The target is a DUF4248 domain-containing protein from Bacteroides.

Target sequence: MDEEFKIRVYAKVELAQLYSPYLTPEGALRKLQKWIRRNPSLSRELYRGPEGKNEQAFSKRQVELLTRYLDTP

Starting nanobody binder, numbered sequentially along the chain: QVQLQESGGGLVQPGGSLRLSCAASGSTFPIGRMGWYRQVPGKERELVATISIGGYTRFADSARGRFTISRGNAKNTVYLQMNNLKPEDTAVYYCWSREMSGGAVYTWGQGTQVTVSS

Structure prediction before any mutation:
Amino acid sequence: MDEEFKIRVYAKVELAQLYSPYLTPEGALRKLQKWIRRNPSLSRELYRGPEGKNEQAFSKRQVELLTRYLDTP
Amino acid sequence: QVQLQESGGGLVQPGGSLRLSCAASGSTFPIGRMGWYRQVPGKERELVATISIGGYTRFADSARGRFTISRGNAKNTVYLQMNNLKPEDTAVYYCWSREMSGGAVYTWGQGTQVTVSS
Repeated sequence: MDEEFKIRVYAKVELAQLYSPYLTPEGALRKLQKWIRRNPSLSRELYRGPEGKNEQAFSKRQVELLTRYLDTP
Repeated sequence: QVQLQESGGGLVQPGGSLRLSCAASGSTFPIGRMGWYRQVPGKERELVATISIGGYTRFADSARGRFTISRGNAKNTVYLQMNNLKPEDTAVYYCWSREMSGGAVYTWGQGTQVTVSS
């Protein structure tokens, strides 16, 4: 198994399913969003930039932030 | 506060197998990466294997191909299956875990002895 997680742009459901591979895309994303909400600093920093909450992808900046707070999937 | 309880260590002959288990309890956040380190007296604690919440694994070169790691996310339990054990695998094996929180909270277990000898 490739052990190195790449910091790059991901579709939100793509990244969410990496964290929760046995859930549906919707379930995995809902769970990831719950984890984000439980980390107020992460939530604030994730949406401080130009990226909108309704976009379907996380930017490279957002992915880096996510892995800093939640570790890599 | 997270607490880790290891089990499954013991004495085994070369070529034998052991399965280590570790259960995490008391966590405030989801348990993220879990894994195993080991320590031989007089040496630094070294990585054996880790597994992420998504199931991605990492192994030390000495364990690759002989050991497997798995987890039961519902029970926050990690398992290390050790096959074809060698005398150099003798060590205290420590469970390790990280909470999925901004503080990067890490916890170590108390360790379980694995001894590989004739």

All structures and binding changes here are computed predictions, not laboratory measurements.

Problem 1. The first step makes the binder mutations F59Y and S101G. F59, in CDR2, has no stable contact with the target, and S101, in CDR3, only grazes target N39 and Y69. Is this variant predicted to outperform the starting design at binding?

Solution. No, they perform alike, so the starting design remains the parent sequence on which mutations are made. The variant cannot be placed reliably on the target, leaving no contacts to interpret.

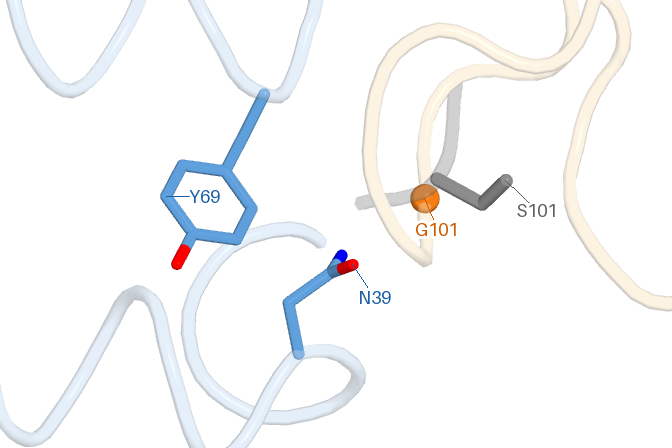
S101G near target N39 and Y69, with the old side chain gray, the new one orange and target residues blue. Throughout, dashed lines are the polar contacts of just the one model drawn; a bond that most other predictions lack is treated as absent in the text.

Problem 2. This step combines R98A and G102Q in CDR3. R98 forms a salt bridge with target D71 and hydrogen-bonds to the backbone of target R68 and Y69. The G102 backbone bonds to target N39. Do the mutations bring about stronger predicted binding than the parent sequence has?

Solution. No, predicted binding weakens, and both are dropped. No dependable pose emerges. Alanine cannot form arginine's salt bridge, a plausible cost, but G102Q may also contribute.

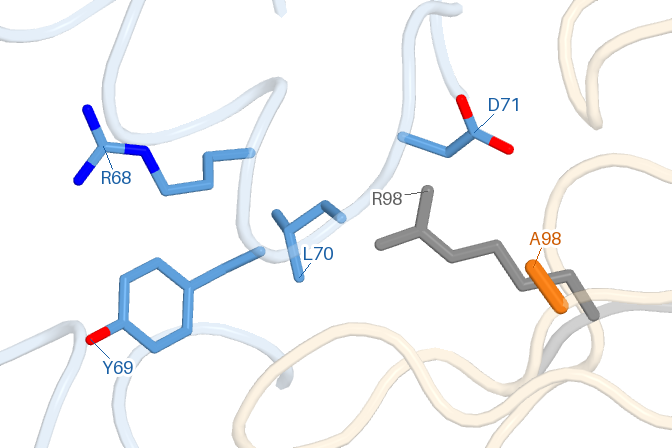
R98A beside target R68, Y69, L70 and D71.

Problem 3. S52, in CDR2, rests against target P73, the last residue of that chain, and hydrogen-bonds to its backbone. S52G: keep or toss, going by predicted binding?

Solution. Keep; predicted binding improves greatly, and this becomes the parent sequence. G52 only brushes target T72 and P73, but binder G54 and G55 gain backbone hydrogen bonds with P73, and binder Y56 settles against target F5. Removing the side chain probably lets the loop close around the target's tail.

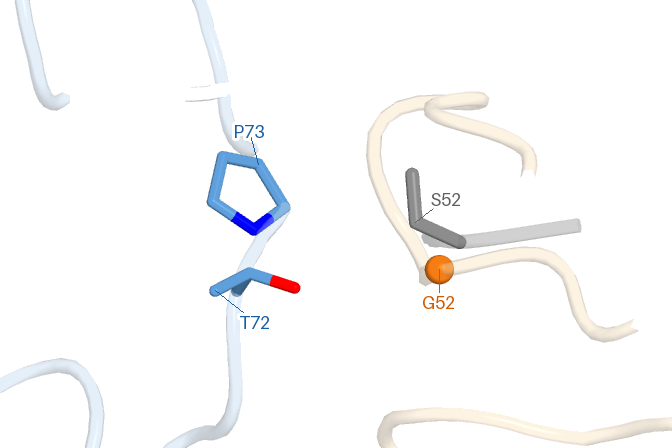
S52G beside target T72 and P73.

Problem 4. G54, in CDR2, shares a backbone hydrogen bond with target P73. Does G54W reduce predicted binding to the target?

Solution. Yes, it reduces it sharply and is discarded. The variant has no reliable pose. The loop probably lacks room for a large ring here, or needs a backbone shape that suits glycine.

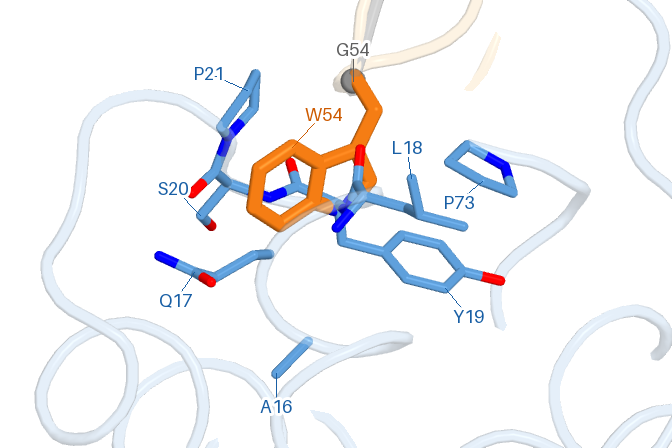
G54W, laid onto the earlier design's pose, with target A16 through P21 and P73.

Problem 5. I53V and Y56L both lie in CDR2. I53 leans on target W35. Y56 contacts target E3, E4, F5, L18 and P73, and bonds to P73 backbone to backbone. Is predicted binding lower or higher after these mutations?

Solution. Higher, and both enter the parent sequence. V53 touches target Y19 as well as W35 and adds a backbone bond with P73. L56 retains target E3, F5 and P73, including the backbone bond. Some contacts elsewhere lapse, such as binder M100 with target Y19. Smaller hydrophobic side chains may seat the loop better, though neither mutation can be credited alone.

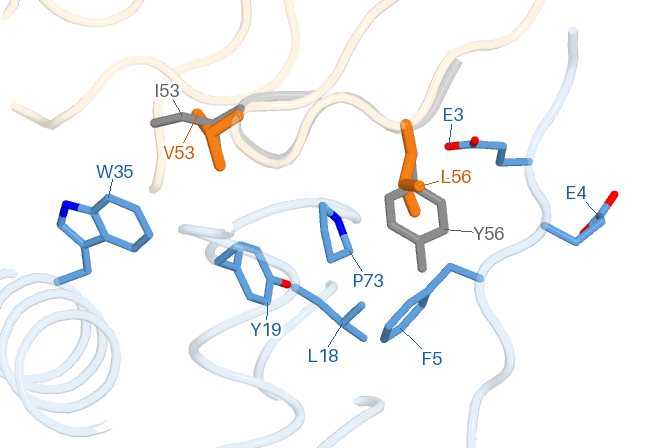
Y56L and I53V among target E3, E4, F5, L18, Y19, W35 and P73.

Problem 6. This step pairs F59Q with S101L. The F59 backbone now hydrogen-bonds to target D2, and the S101 backbone to that of target Y69. Is the variant predicted to outperform the parent sequence at binding?

Solution. No, it underperforms and is set aside. L101 keeps the Y69 bond and reaches target W35, L70 and N39, but Q59 has no lasting contact. Binder R64 also loses its salt bridge with target D2, P30 its contact with target W35, and M100 its bond to target N39. These losses may outweigh the gains, with either mutation responsible.

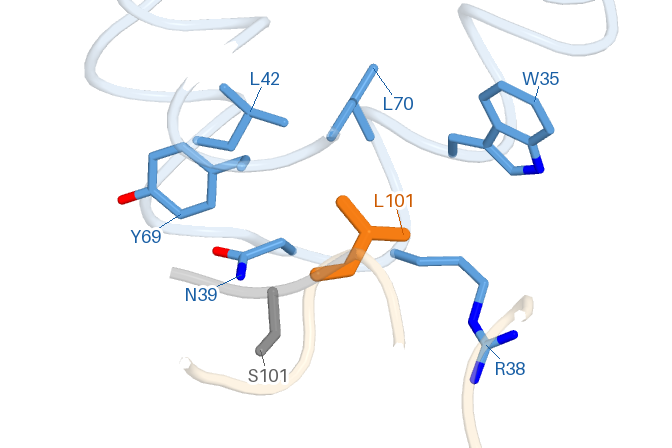
S101L among target W35, R38, N39, L42, Y69 and L70.

Problem 7. M100, in CDR3, nestles against target W35 and L70, while its backbone bonds to target N39. Does M100I bring about stronger predicted binding than the parent sequence has?

Solution. No, predicted binding weakens greatly, so methionine stays. I100 still touches W35 and L70, but the N39 bond disappears, as does the backbone bond from binder S101 to target Y69. Isoleucine branches next to the backbone and may distort a loop that flexible methionine accommodates.

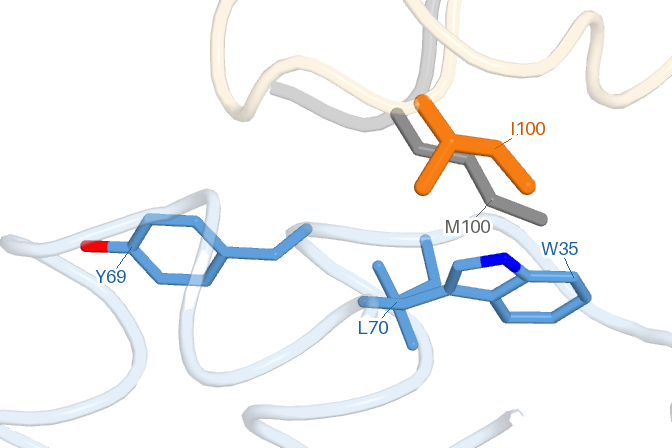
M100I beside target W35, Y69 and L70.

Problem 8. G32, in CDR1, makes no consistent target contact, while G55, in CDR2, shares a backbone bond with target P73. G32T with G55D: keep or toss, going by predicted binding?

Solution. Toss; predicted binding worsens markedly, and no trustworthy pose is found. Either glycine may be needed for its loop's shape, and aspartate might be repelled by the target's acidic chain ends. This step cannot separate those possibilities.

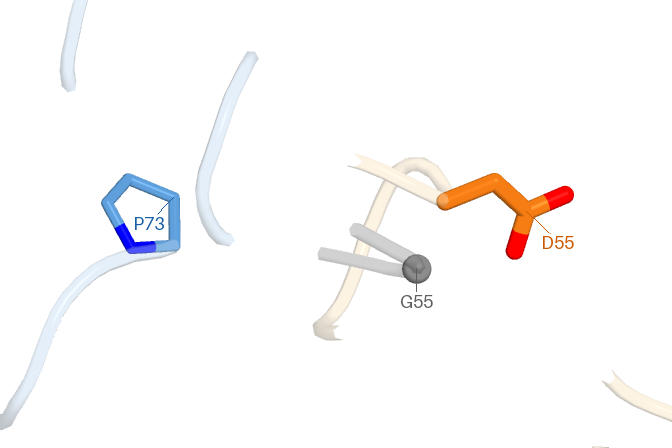
G55D beside target P73.

Problem 9. P30, in CDR1, lies against target W35. Does P30Y reduce predicted binding to the target?

Solution. Yes, it reduces it greatly, and proline stays. Y30 touches target W35 and L70 and hydrogen-bonds to the L70 backbone. However, binder T28 and F29 both lose hold of target R38, and binder R33 trades its salt bridge with target D71 for a backbone bond. The bulky ring seems to make its contacts by displacing the rest of CDR1.

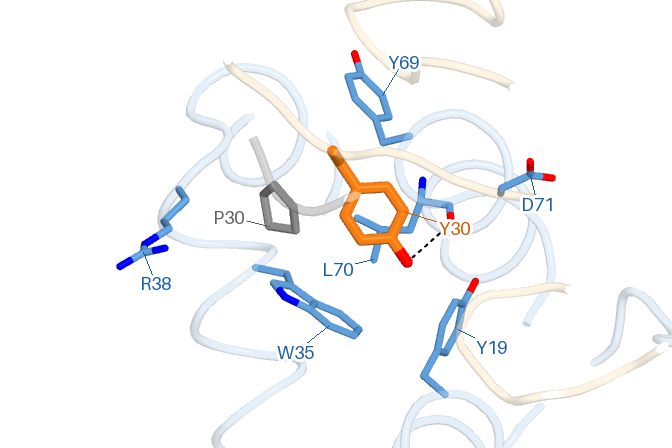
P30Y among target Y19, W35, R38, Y69, L70 and D71.

Problem 10. This step returns to binder G54, whose backbone bonds to that of target P73. Is predicted binding lower or higher after G54R?

Solution. Much lower, with no reliable pose, and the mutation is dropped. A flexible, charged side chain fares as poorly as aromatic tryptophan, suggesting that this position needs glycine's small size or backbone freedom.

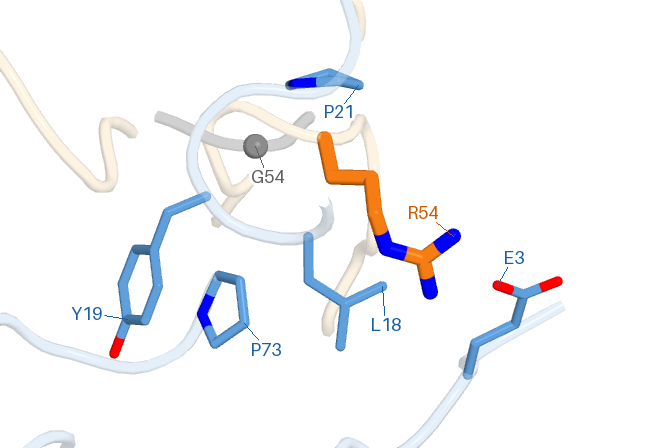
G54R with target E3, L18, Y19, P21 and P73.

Problem 11. The mutations are V53Y and Y106P. V53 touches target Y19 and W35 and shares a backbone bond with target P73. Y106, in CDR3, has no stable target contact. Is the variant predicted to outperform the parent sequence at binding?

Solution. Yes, it outperforms, and both mutations are carried forward. Y53 keeps the W35 contact and hydrogen-bonds to target K31, though the Y19 and P73 contacts go. Binder R33 exchanges its salt bridge with target D71 for a backbone bond. Tyrosine's ring and hydroxyl plausibly suit neighboring tryptophan and lysine, but P106, while still making no steady contact, could help by stiffening CDR3.

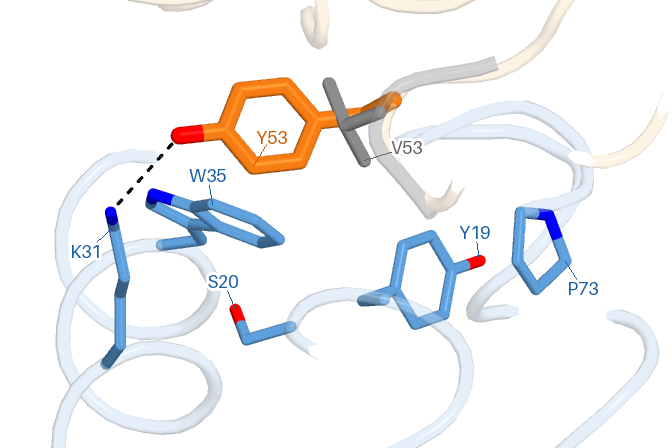
V53Y among target Y19, S20, K31, W35 and P73.

Problem 12. This step combines F29S and T57R. F29, in CDR1, lies against target R38. T57, in CDR2, hydrogen-bonds to the backbone of target M1, and its own backbone bonds to target E3. Do the mutations bring about stronger predicted binding than the parent sequence has?

Solution. No, predicted binding weakens, and the pair is dropped. R57 keeps the E3 bonds and adds a salt bridge there, but loses M1. S29 no longer holds R38, and the backbone bonds from binder T28 to target R38 and binder M100 to target N39 vanish. Losing the aromatic ring may loosen CDR1, though this step alone cannot assign the cause.

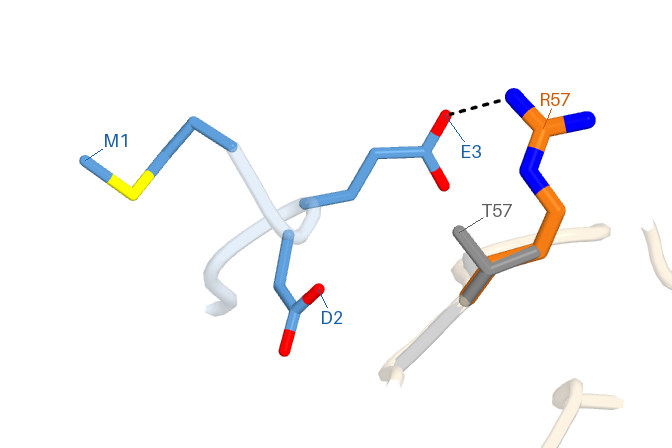
T57R beside target M1, D2 and E3.

Problem 13. Now binder T57, bonded to target M1 and E3, changes by itself. T57R: keep or toss, going by predicted binding?

Solution. Either. Predicted binding is essentially unaffected, and the parent sequence retains threonine. The new salt bridge with E3 may simply offset the lost M1 bond. This points to F29S as the likely cause of the previous step's decline.

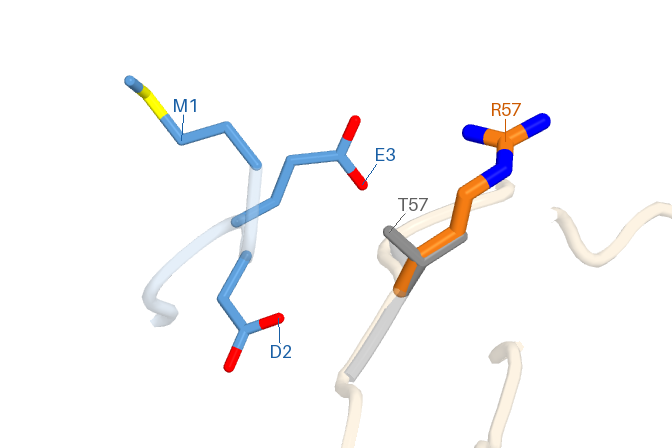
T57R, made alone, beside target M1, D2 and E3.

Problem 14. T57R is next paired with R58V in CDR2. T57 bonds to target M1 and E3, while R58 only skims target D2. Does the pair reduce predicted binding to the target?

Solution. No, predicted binding holds, and the parent sequence is unchanged. R57 again forms a salt bridge with E3, and V58 skims D2 as arginine did. The charge at binder position 58 seems to matter little.

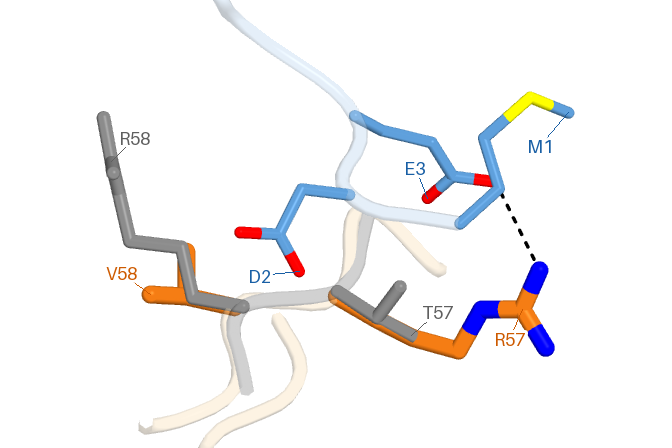
T57R and R58V beside target M1, D2 and E3.

Problem 15. Binder P30 still rests on target W35. Is predicted binding lower or higher after P30G?

Solution. Neither; it is essentially the same, and proline is retained. G30 makes no steady contact, but binder F29 gains target N39, binder Y53 gains target Y19, and binder S101 shifts its backbone bond from target Y69 to N39. Taken with P30Y, this suggests that avoiding bulk matters more here than touching W35.

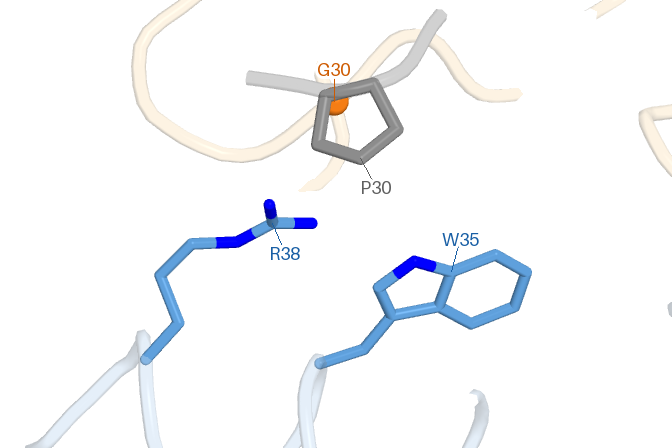
P30G near target W35 and R38.

Problem 16. This step makes G52A and S101Y. G52 lightly brushes target T72 and P73, and S101 shares a backbone bond with target Y69. Is the variant predicted to outperform the parent sequence at binding?

Solution. No, it underperforms by a wide margin and is discarded. Y101 keeps the Y69 bond. A52 presses on P73, while binder G54 loses its bond to P73 and binder R33 its bond to the target T72 backbone, despite regaining the salt bridge with D71. Even a methyl group may crowd the target's tail, consistent with the gain from S52G, but S101Y could share the blame.

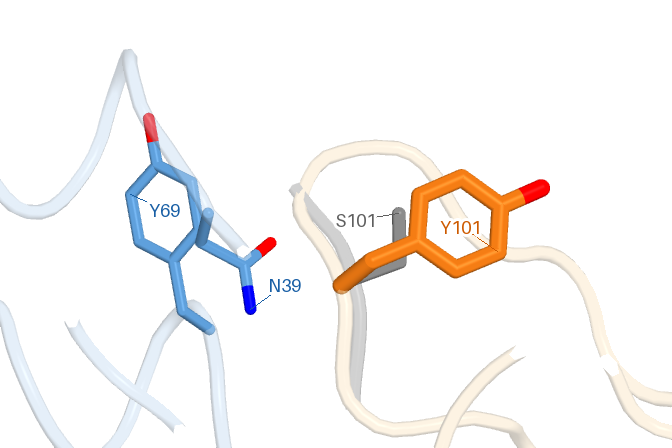
S101Y near target N39 and Y69.

Problem 17. Here T57R accompanies G102P. T57 bonds to target M1 and E3, and G102, in CDR3, makes only glancing contact with target N39 and Y69. Do the mutations bring about stronger predicted binding than the parent sequence has?

Solution. No, predicted binding weakens, and neither is kept. R57 forms its usual salt bridge with E3. P102 sits more snugly against N39 and Y69, but binder S101 loses its backbone bond to Y69. Since T57R alone is neutral, proline is the likely cause, perhaps by restricting the loop's shape.

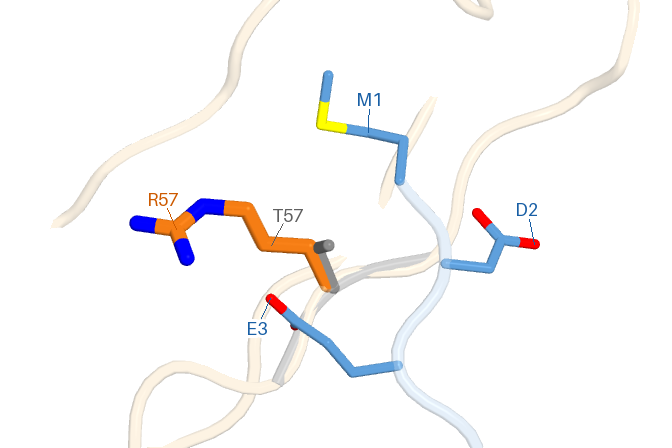
T57R, from the variant with G102P, beside target M1, D2 and E3.

Problem 18. G52 just grazes target T72 and P73. M100 lies against target Y19, W35 and L70, with a backbone bond to target N39. G52V with M100L: keep or toss, going by predicted binding?

Solution. Toss; predicted binding worsens greatly, and the variant cannot be placed with confidence. Valine may crowd the target's tail, and leucine may fit less well than unbranched methionine. Both ideas agree with earlier steps, but the effects are not separated.

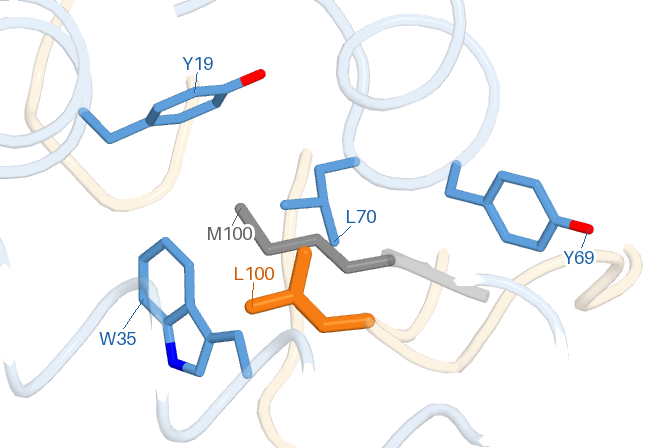
M100L among target Y19, W35, Y69 and L70.

The best design overall is the one from step 11. It differs from the start by S52G, I53Y, Y56L and Y106P, has a confidently modelled interface, and is predicted to bind far better.

Final sequence: QVQLQESGGGLVQPGGSLRLSCAASGSTFPIGRMGWYRQVPGKERELVATIGYGGLTRFADSARGRFTISRGNAKNTVYLQMNNLKPEDTAVYYCWSREMSGGAVPTWGQGTQVTVSS

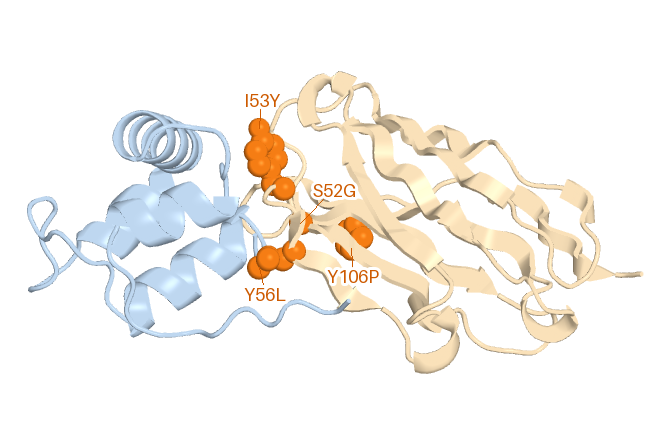
The whole final complex, with the target pale blue, the binder pale orange and side chains that differ from the start as orange spheres.

For this target, the predictions favor a CDR2 that fits closely around P73 through backbone bonds from binder positions 54 to 56. Glycine is preferred at 52 and 54, and possibly at 55. Hydrophobic L56 covers target F5 and P73, while binder T57, F59 and R64 hold target M1 to E3. Positions 57 and 58 tolerate change, though an added salt bridge to E3 brings no predicted gain.

On the target's helices, the predictions favor flexible, unbranched M100 against Y19, W35 and L70, binder Y53 reaching W35 and K31, aromatic F29 against R38, and a small residue at binder position 30. Binder R33 and R98 supply polar contacts to acidic target D71, with R33 also bonding to T72. The changes to avoid are bulk at binder positions 30 and 54, branching at 100, and probably any side chain at 52 or proline at 102. Extra contacts at one position are a poor trade when they cost the surrounding loops their hold on the target.